An arginine on a helix of NapD, a Planctomycetota chaperone that binds the signal peptide of NapA, sits surrounded by antibody loops in the starting model of this complex. Beside it, the target surface continues into a proline-containing loop and a pair of strands. The binder is an antibody Fv, made of VH and VL chains.

NapD sequence: MPISGLVITFDQTFDDVGETIAMLRSEPTIEIGARDEQQCAIVVDTPSKADDKKIYQWVQDLPGVASIQIAFVGFDDEAIADSSSTTDSAD

Starting Fv: VH: QVQLVQSGAEVKKPGASVKVSCKASGYTFTDSNINWVRQAPGQGLEWMGWIDPEYGVTNYAQKVQGRVTMTADTSTSTAYMDLRSLRSDDTAVYYCARLNTGLRRFGIDVWGQGTTVTVSS VL: DIVMTQTPLSLSVTPGQPASISCKSSQSVLTPFGVNVLYWYLQKPGQPPQLLIYKASNRASGVPDRFSGSGSGTDFTLKISRVEAEDVGIYYCMQGIGQLYTFGQGTKVEIK

In silico complex, binder last:
């Protein structure tokens, strides 16, 4: 299951950042990290690489998003996992 | 420790308004939406709406749209729910609750103690 | 609005026996990003609700492992492997698609 760290840069002329932040905040696969007036760090945790790609595109298409920088990509399923994992932990 | 502490019980007449407060502590108030949920006597839970305290963005349940206003005061870390034009079927316990956006705990996870509002003629 | 339907509405269980509660939604609660926006709550007598399960199958912090959630899309189940006296109360499922939340009617669980 991929875990991605992204840094969103907003268009300097975009006034409605609060609505875009609200959209990000509402997404259960996203945790918002540090941010200022023009940038927002997020952590994205999805069930698959295909889902991770979908949400990357969705974030890129949000109002006011000028660019996305990938800060890291990790996979919590690279260790041999049994039939169940602990609650949401990465290995 | 994360806590939501609500104002005390209210008794109101039909047609009046009520304003319930919800004071947050133990986390950064602007990082999470505050939801309001009510429960009429002997009934189930009914979501009323939420507020994003950072930007003042709100979303209300259709049943209370037009009668409810949710606000937040970031200087006191307090959310408010103002319900107007009260009717007897607004008699309920009103809860505030935090939407946690952390990946391991996403969901409405911390609830206030509840505020009983009684609407009677 | 997405309607959440719980069955049964009431359940009487002998201590130590399993219990199972169904929650069905009128529309899928699976997001395009592979996550079911489905929660389970327990409201013990005289208390506010407490979160048990988030994202359909994940136990909240401090929730005993006798509670498990399963399902996807429109059909969800909460199981209690061995009901204890402290488990009495009303269980609610809730969906949160589009940040419009809807609770099921509740399932009252009692000890026989």
């Amino acid at each position: 299951m991929p875990i991605s760290g992204l840094v969103i840069t907003f268009d300097q002329t975009f006034d409605d950042v609060g609505e875009t932040i609200a959209m990000l905040r509402s997404e259960p696969t996203i945790e918002i990290g540090a941010r200022d007036e023009q940038q927002c760090a997020i952590v994205v945790d999805t069930p698959s690489k295909a889902d991770d790609k979908k949400i990357y595109q969705w974030v890129q298409d949000l109002p006011g998003v000028a660019s996305i920088q990938i800060a890291f990509v990790g996979f919590d399923d690279e260790a041999i996992a049994d039939s169940s994992s602990t609650t949401d932990s990465a290995d | 420790q994360v806590q939501l502490v609500q104002s005390g019980a209210e008794v109101k007449k039909p047609g009046a308004s009520v304003k319930v407060s919800c004071k947050a502590s133990g986390y950064t108030f602007t990082d999470s939406n505050i939801n309001w949920v009510r429960q009429a006597p002997g009934q189930g839970l009914e979501w009323m709406g939420w507020i994003d305290p950072e930007y003042g963005v709100t979303n209300y349940a259709q049943k209370v749209q037009g009668r409810v206003t949710m606000t937040a005061d970031t200087s006191t870390s307090t959310a408010y729910m103002d319900l107007r034009s009260l009717r007897s079927d607004d008699t309920a316990v009103y809860y505030c609750a935090r939407l946690n956006t952390g990946l391991r705990r996403f969901g409405i996870d911390v609830w206030g103690q509840g505020t009983t509002v009684t609407v009677s003629s | 609005d997405i309607v959440m339907t719980q069955t049964p509405l009431s359940l009487s269980v002998t201590p130590g026996q399993p219990a199972s509660i169904s929650c069905k939604s009128s529309q899928s609660v699976l997001t395009p990003f592979g996550v079911n926006v489905l929660y389970w709550y327990l409201q013990k007598p005289g208390q506010p609700p407490q979160l048990l399960i988030y994202k359909a199958s994940n136990r909240a912090s401090g929730v005993p492992d006798r509670f498990s959630g399963s399902g996807s899309g429109t059909d969800f189940t909460l199981k209690i492997s061995r009901v204890e006296a402290e488990d009495v109360g009303i269980y609610y499922c809730m969906q949160g698609i589009g940040q419009l939340y809807t609770f099921g009617q509740g399932t009252k669980v009692e000890i026989k």

Nothing here is measured in a lab: the structures are computed, and so is the effect of every change. Each variant is compared with its parent, the best design so far. Numbering runs sequentially along each chain. Binder residues are marked VH or VL, and unmarked residues belong to NapD.

## Variant 1: Three loops

What does VH D52Y/L103K with VL G34W do?

Prediction: A large loss. In the parent, VH D52 forms a salt bridge with NapD's R25, VH L103 rests against I30, E31, V43 and D45, and VL G34 grazes P47 and D51. The variant has no reliable pose. Losing the acid, charging a hydrophobic contact or crowding the glycine's site could each be responsible.

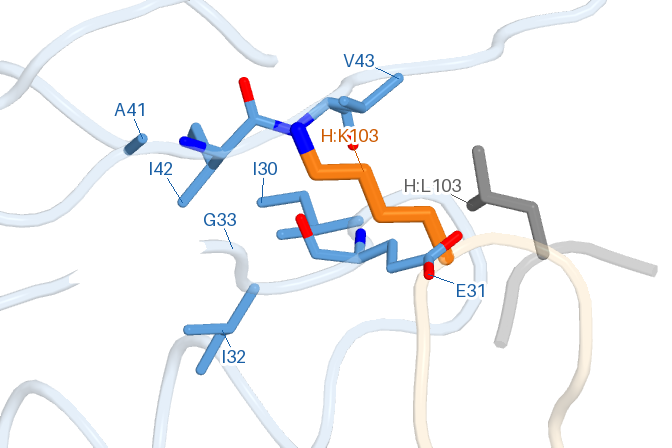
VH L103K overlaid on the parent's pose near I30, E31 and V43, with the old side chain gray, the new one orange and NapD residues blue. The close-ups each come from a single predicted structure, whose polar contacts are dashed; the text follows the consensus of the predictions, so the two can differ.

## Variant 2: Tryptophan in CDR-H3

How does VH T101W fare?

Prediction: It comes out as a loss. The parent's threonine lies against R25. A much larger indole may not fit there, though the modelled complex is too uncertain to show it.

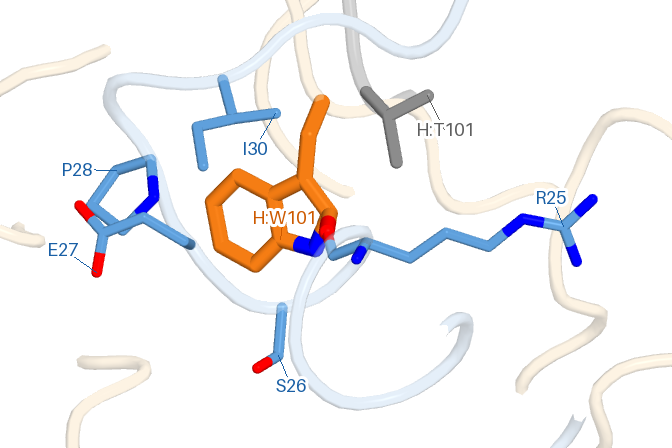
VH T101W beside NapD's R25, S26 and P28.

## Variant 3: Tryptophan in CDR-H1

What happens with VH N33W?

Prediction: The loss is large. The asparagine only brushes R25, and with tryptophan the Fv cannot be placed with confidence. A light contact need not mean spare room, and the fused rings may simply be too big.

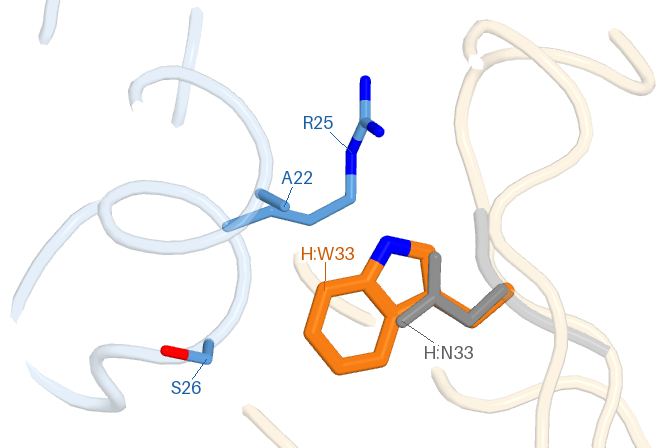
VH N33W laid onto the parent's pose, with A22, R25 and S26.

## Variant 4: Redistributing bulk

What comes of VH Y55A/L103Y with VL G34I?

Prediction: A large loss, with no dependable pose. Alanine removes the ring that VH Y55 sets against G18 and I21 on the helix. The other changes add bulk at the target's strands and near P47 and D51. Their separate effects are unknown.

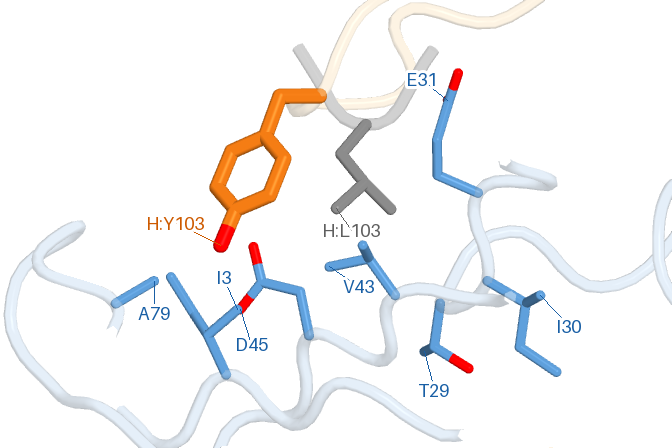
VH L103Y among NapD's I30, E31, V43 and D45.

## Variant 5: Charges and rings

How does VH T30E/R104Y with VL F33L compare?

Prediction: Together they bring a large loss. In the parent, VL F33 nestles against E27, K54, I55 and W58, while VH T30 skims R25 and VH R104 has no consistent partner. Leucine may cover that patch less well than a flat ring, but the pose is unresolved and no change is isolated.

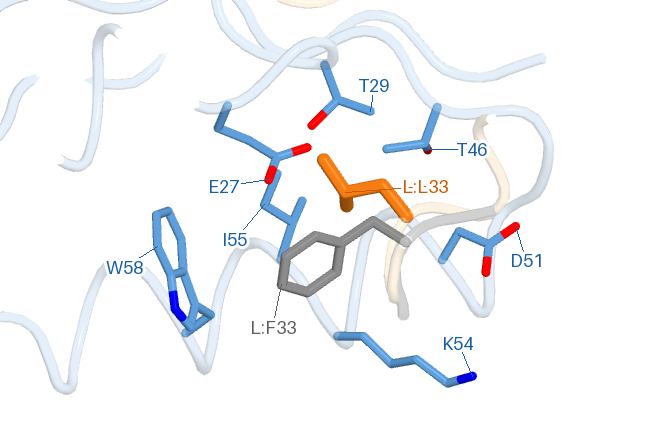
VL F33L superimposed on the parent's pose near E27, K54, I55 and W58.

## Variant 6: An arginine and two tyrosines

What is the effect of VH E54R with VL F33Y/G34Y?

Prediction: Another large loss. VH E54 forms salt bridges with R25 and R35, which would probably repel an arginine. The tyrosines also add a hydroxyl at the I55 and W58 patch and bulk near P47. Without a trustworthy pose, all remain suspects.

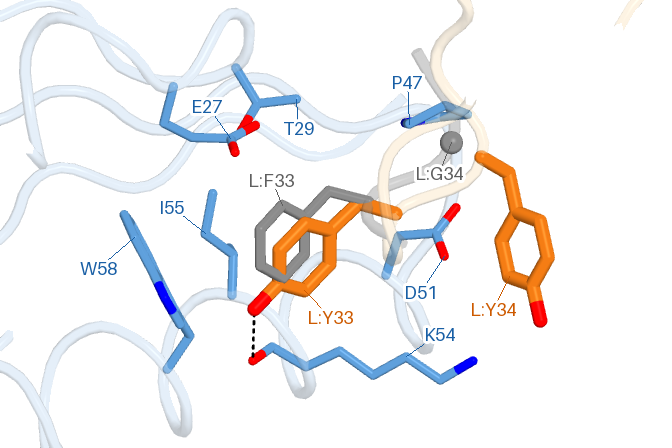
VL F33Y/G34Y with NapD's P47, D51, I55 and W58.

## Variant 7: One hydroxyl

Does VH Y55F make a difference?

Prediction: Yes, a gain. Both rings contact G18 and I21, and elsewhere VL V35 loses touch with P28, so the contacts offer no clear explanation. This nonpolar stretch of helix may prefer a ring without a hydroxyl. The variant becomes the parent.

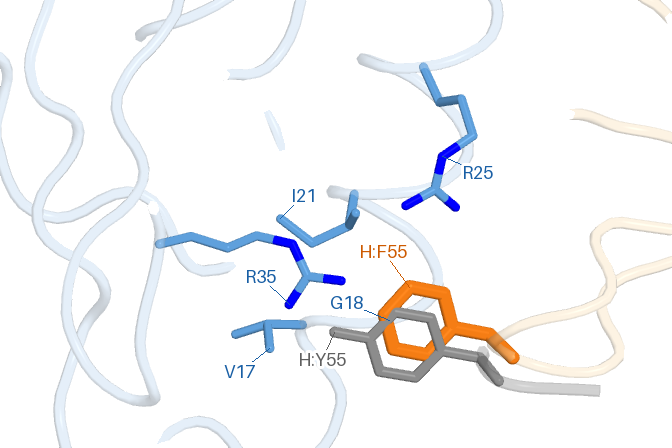
VH Y55F next to NapD's G18 and I21.

## Variant 8: Along CDR-H3

Where does VH T101I/R104K/F106M land?

Prediction: It suffers a large loss. In the current parent, VH T101 meets R25, VH R104 forms a salt bridge with D45, and VH F106 lies across S26, E27 and P28. No convincing pose emerges for the variant. Since lysine keeps the charge, altered packing at the other positions is a plausible cause.

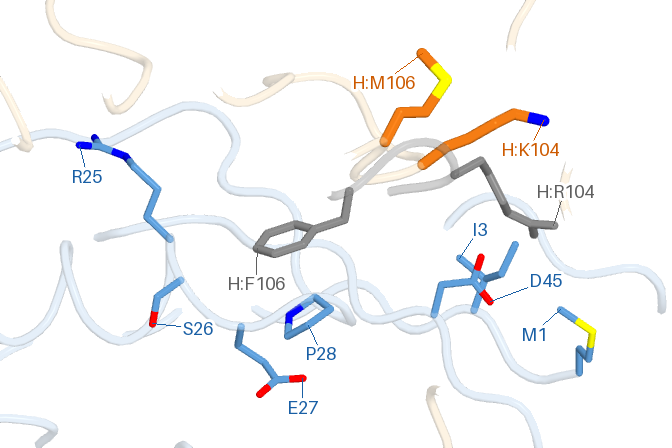
VH R104K/F106M near NapD's D45, S26, E27 and P28.

## Variant 9: Side-chain length

What about VH E54D/V57L/T101A?

Prediction: The result is a large loss, and the pose is uncertain. Aspartate shortens the acid that reaches R25 and R35, leucine enlarges the side chain against E19 and A22, and alanine trims the one against R25. Even conservative changes may upset the fit when combined.

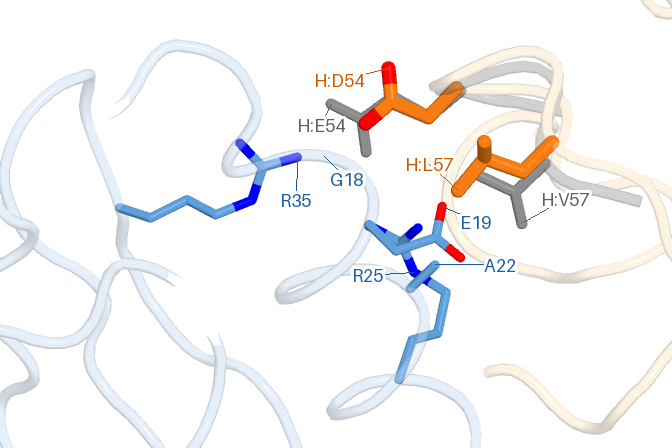
VH E54D/V57L placed on the parent's pose, with E19, A22, R25 and R35.

## Variant 10: Arginine to amide

What does VH R104N do alone?

Prediction: Essentially no change, so the parent stays. The salt bridge to D45 disappears, and asparagine finds no lasting contact in its place. That bridge seems dispensable, as ion pairs can be when water competes for them.

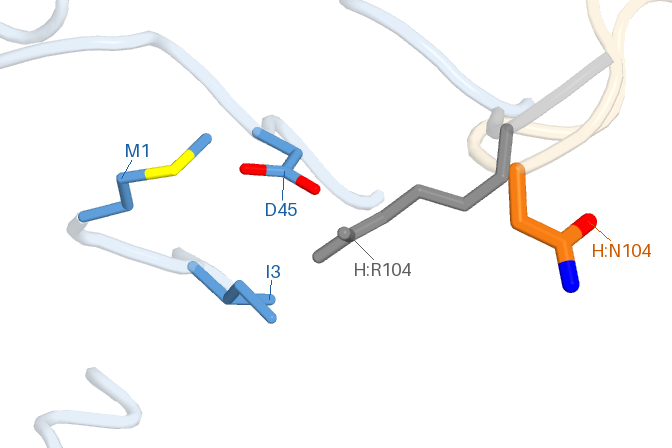
VH R104N with NapD's M1, I3 and D45.

## Variant 11: Acid to hydroxyl

How does the design respond to VH D52S?

Prediction: With a loss. Aspartate touches A22 and pairs its charge with R25, whereas serine offers only a hydrogen bond to R25. VH W50 picks up contact with A22, apparently without compensating. The negative charge here probably matters.

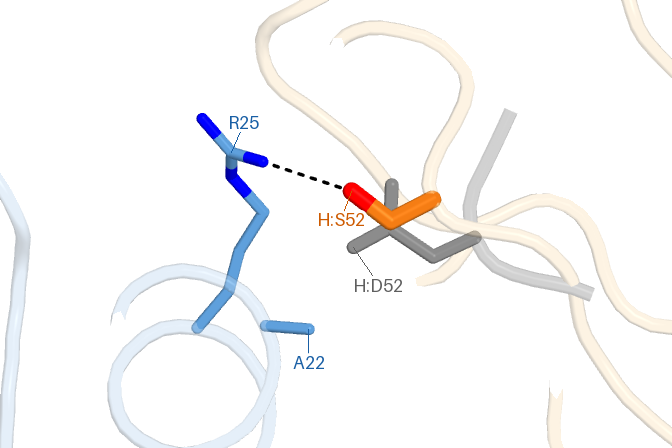
VH D52S beside NapD's A22 and R25.

## Variant 12: Histidine in CDR-H1

What follows from VH N33H?

Prediction: A large gain, making this the new parent. Asparagine's hydrogen bond to S26 gives way to one from histidine to the backbone of A22, and the ring settles against A22, R25 and S26. Nearby, the VH T30 backbone gains a hydrogen bond to R25, VH W50 meets A22, and VH F106 reaches R25. Histidine seems to supply both packing and hydrogen bonding without the bulk of tryptophan.

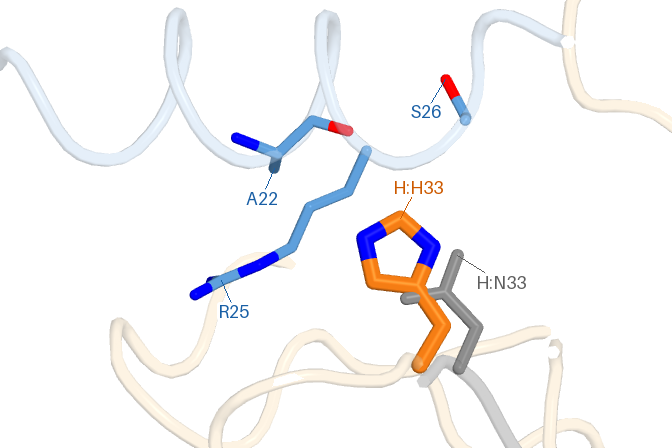
VH N33H alongside NapD's A22, R25 and S26.

## Variant 13: Aspartate in CDR-H1

How does VH H33D do at the same position?

Prediction: It produces a large loss. Aspartate hydrogen-bonds to S26, much like asparagine, but gives up the ring's contacts and the neighbouring ones that accompany histidine. Although R25 is close, shape appears to count for more than negative charge here. Histidine stays.

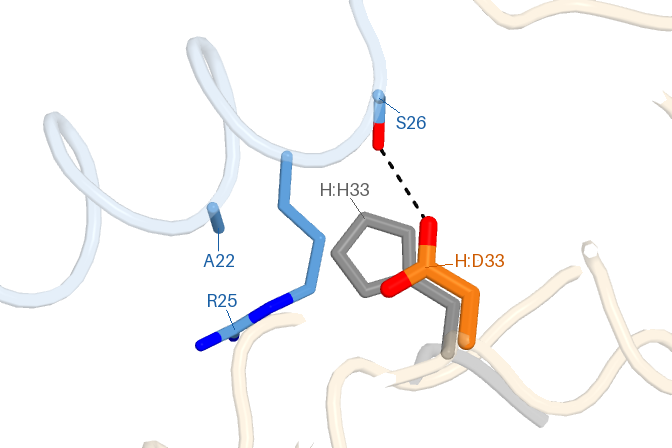
VH H33D with NapD's A22, R25 and S26.

## Variant 14: Both CDR3 loops

What does VH R105N/F106H with VL G96S bring?

Prediction: A gain, and all three changes carry forward. VH F106 spans R25 through P28, while its histidine replacement touches only P28. Neither of the other positions has a steady target contact before or after. VL V35 gains contact with P47, and VH H33 loses its packing against S26. These shifts do not readily explain the gain, which belongs to the set as a whole.

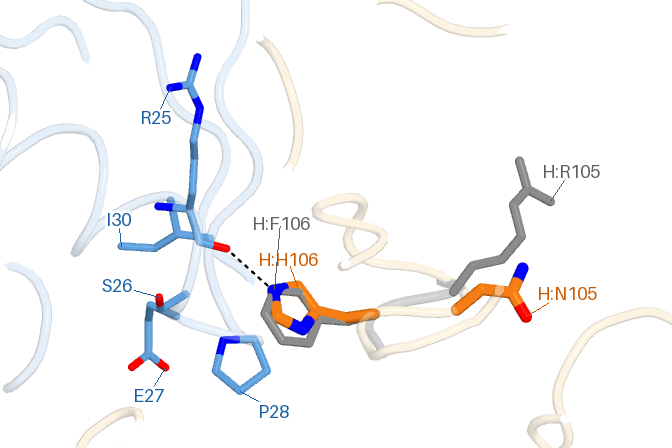
VH R105N/F106H near NapD's R25, S26, E27 and P28.

## Variant 15: A glycine in CDR-L3

Does VL G98N shift the outcome?

Prediction: It comes out about level. Neither residue consistently reaches NapD, which may be why the position tolerates the change. VH V57 adds a contact with G18, but the parent is retained.

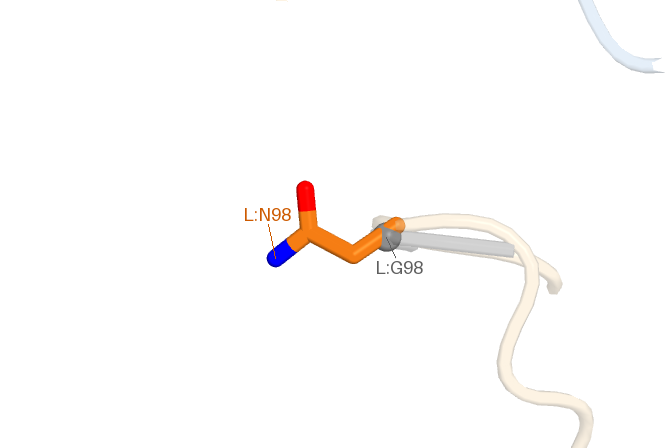
VL G98N, with no NapD residue close enough to draw.

## Variant 16: Amide to thioether

And how does VL Q99M compare?

Prediction: No appreciable difference, so glutamine stays. Both side chains lie against M23 and S26, suggesting that similar reach is enough here, with or without the amide.

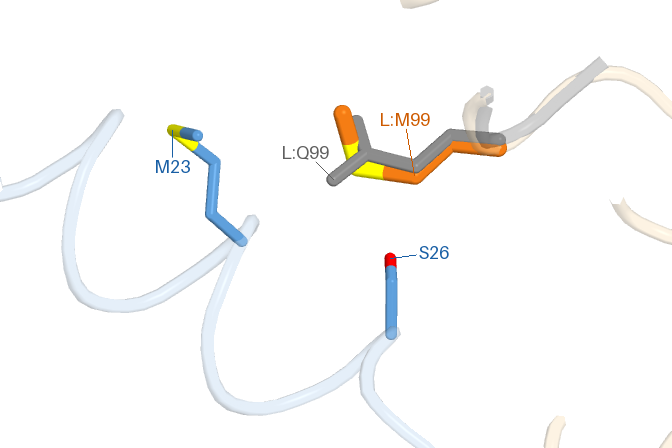
VL Q99M beside NapD's M23 and S26.

## What NapD wants from a binder

The best design is variant 14, a large predicted gain over the start. It carries VH N33H/Y55F/R105N/F106H and VL G96S. Its interface is modelled with confidence, though actual binding is untested.

Final Fv: VH: QVQLVQSGAEVKKPGASVKVSCKASGYTFTDSHINWVRQAPGQGLEWMGWIDPEFGVTNYAQKVQGRVTMTADTSTSTAYMDLRSLRSDDTAVYYCARLNTGLRNHGIDVWGQGTTVTVSS VL: DIVMTQTPLSLSVTPGQPASISCKSSQSVLTPFGVNVLYWYLQKPGQPPQLLIYKASNRASGVPDRFSGSGSGTDFTLKISRVEAEDVGIYYCMQSIGQLYTFGQGTKVEIK

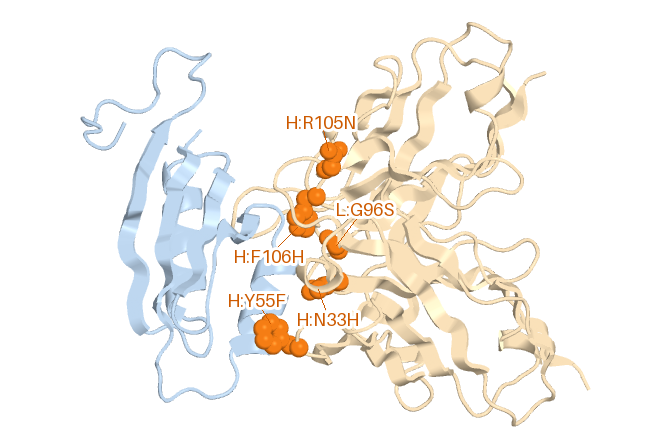
The whole final complex, with NapD pale blue, the Fv pale orange and side chains that differ from the start as orange spheres.

The predictions favor a close, polar fit around R25: acids at VH 52 and 54, backbone hydrogen bonds from VH T30 and VH D31, and a compact, hydrogen-bonding histidine at VH 33. Along the same helix, they prefer phenylalanine to tyrosine at VH 55, against G18 and I21.

Beyond the helix, the favored design keeps aliphatic VH L103 on the strands and aromatic VL F33 against I55 and W58, with a glycine at VL 34. The evidence for these is less direct, since each is changed only in combination. At P28, VH H106 supplies a ring for packing and VL K55 hydrogen-bonds to the backbone. VH 104, VL 98 and VL 99 each tolerate the single change tried.

The predictions argue against tryptophan at VH 33 or 101, aspartate at VH 33, and giving up the charge at VH 52. Near R25, they favor side chains matched to their exact spot in both size and chemistry.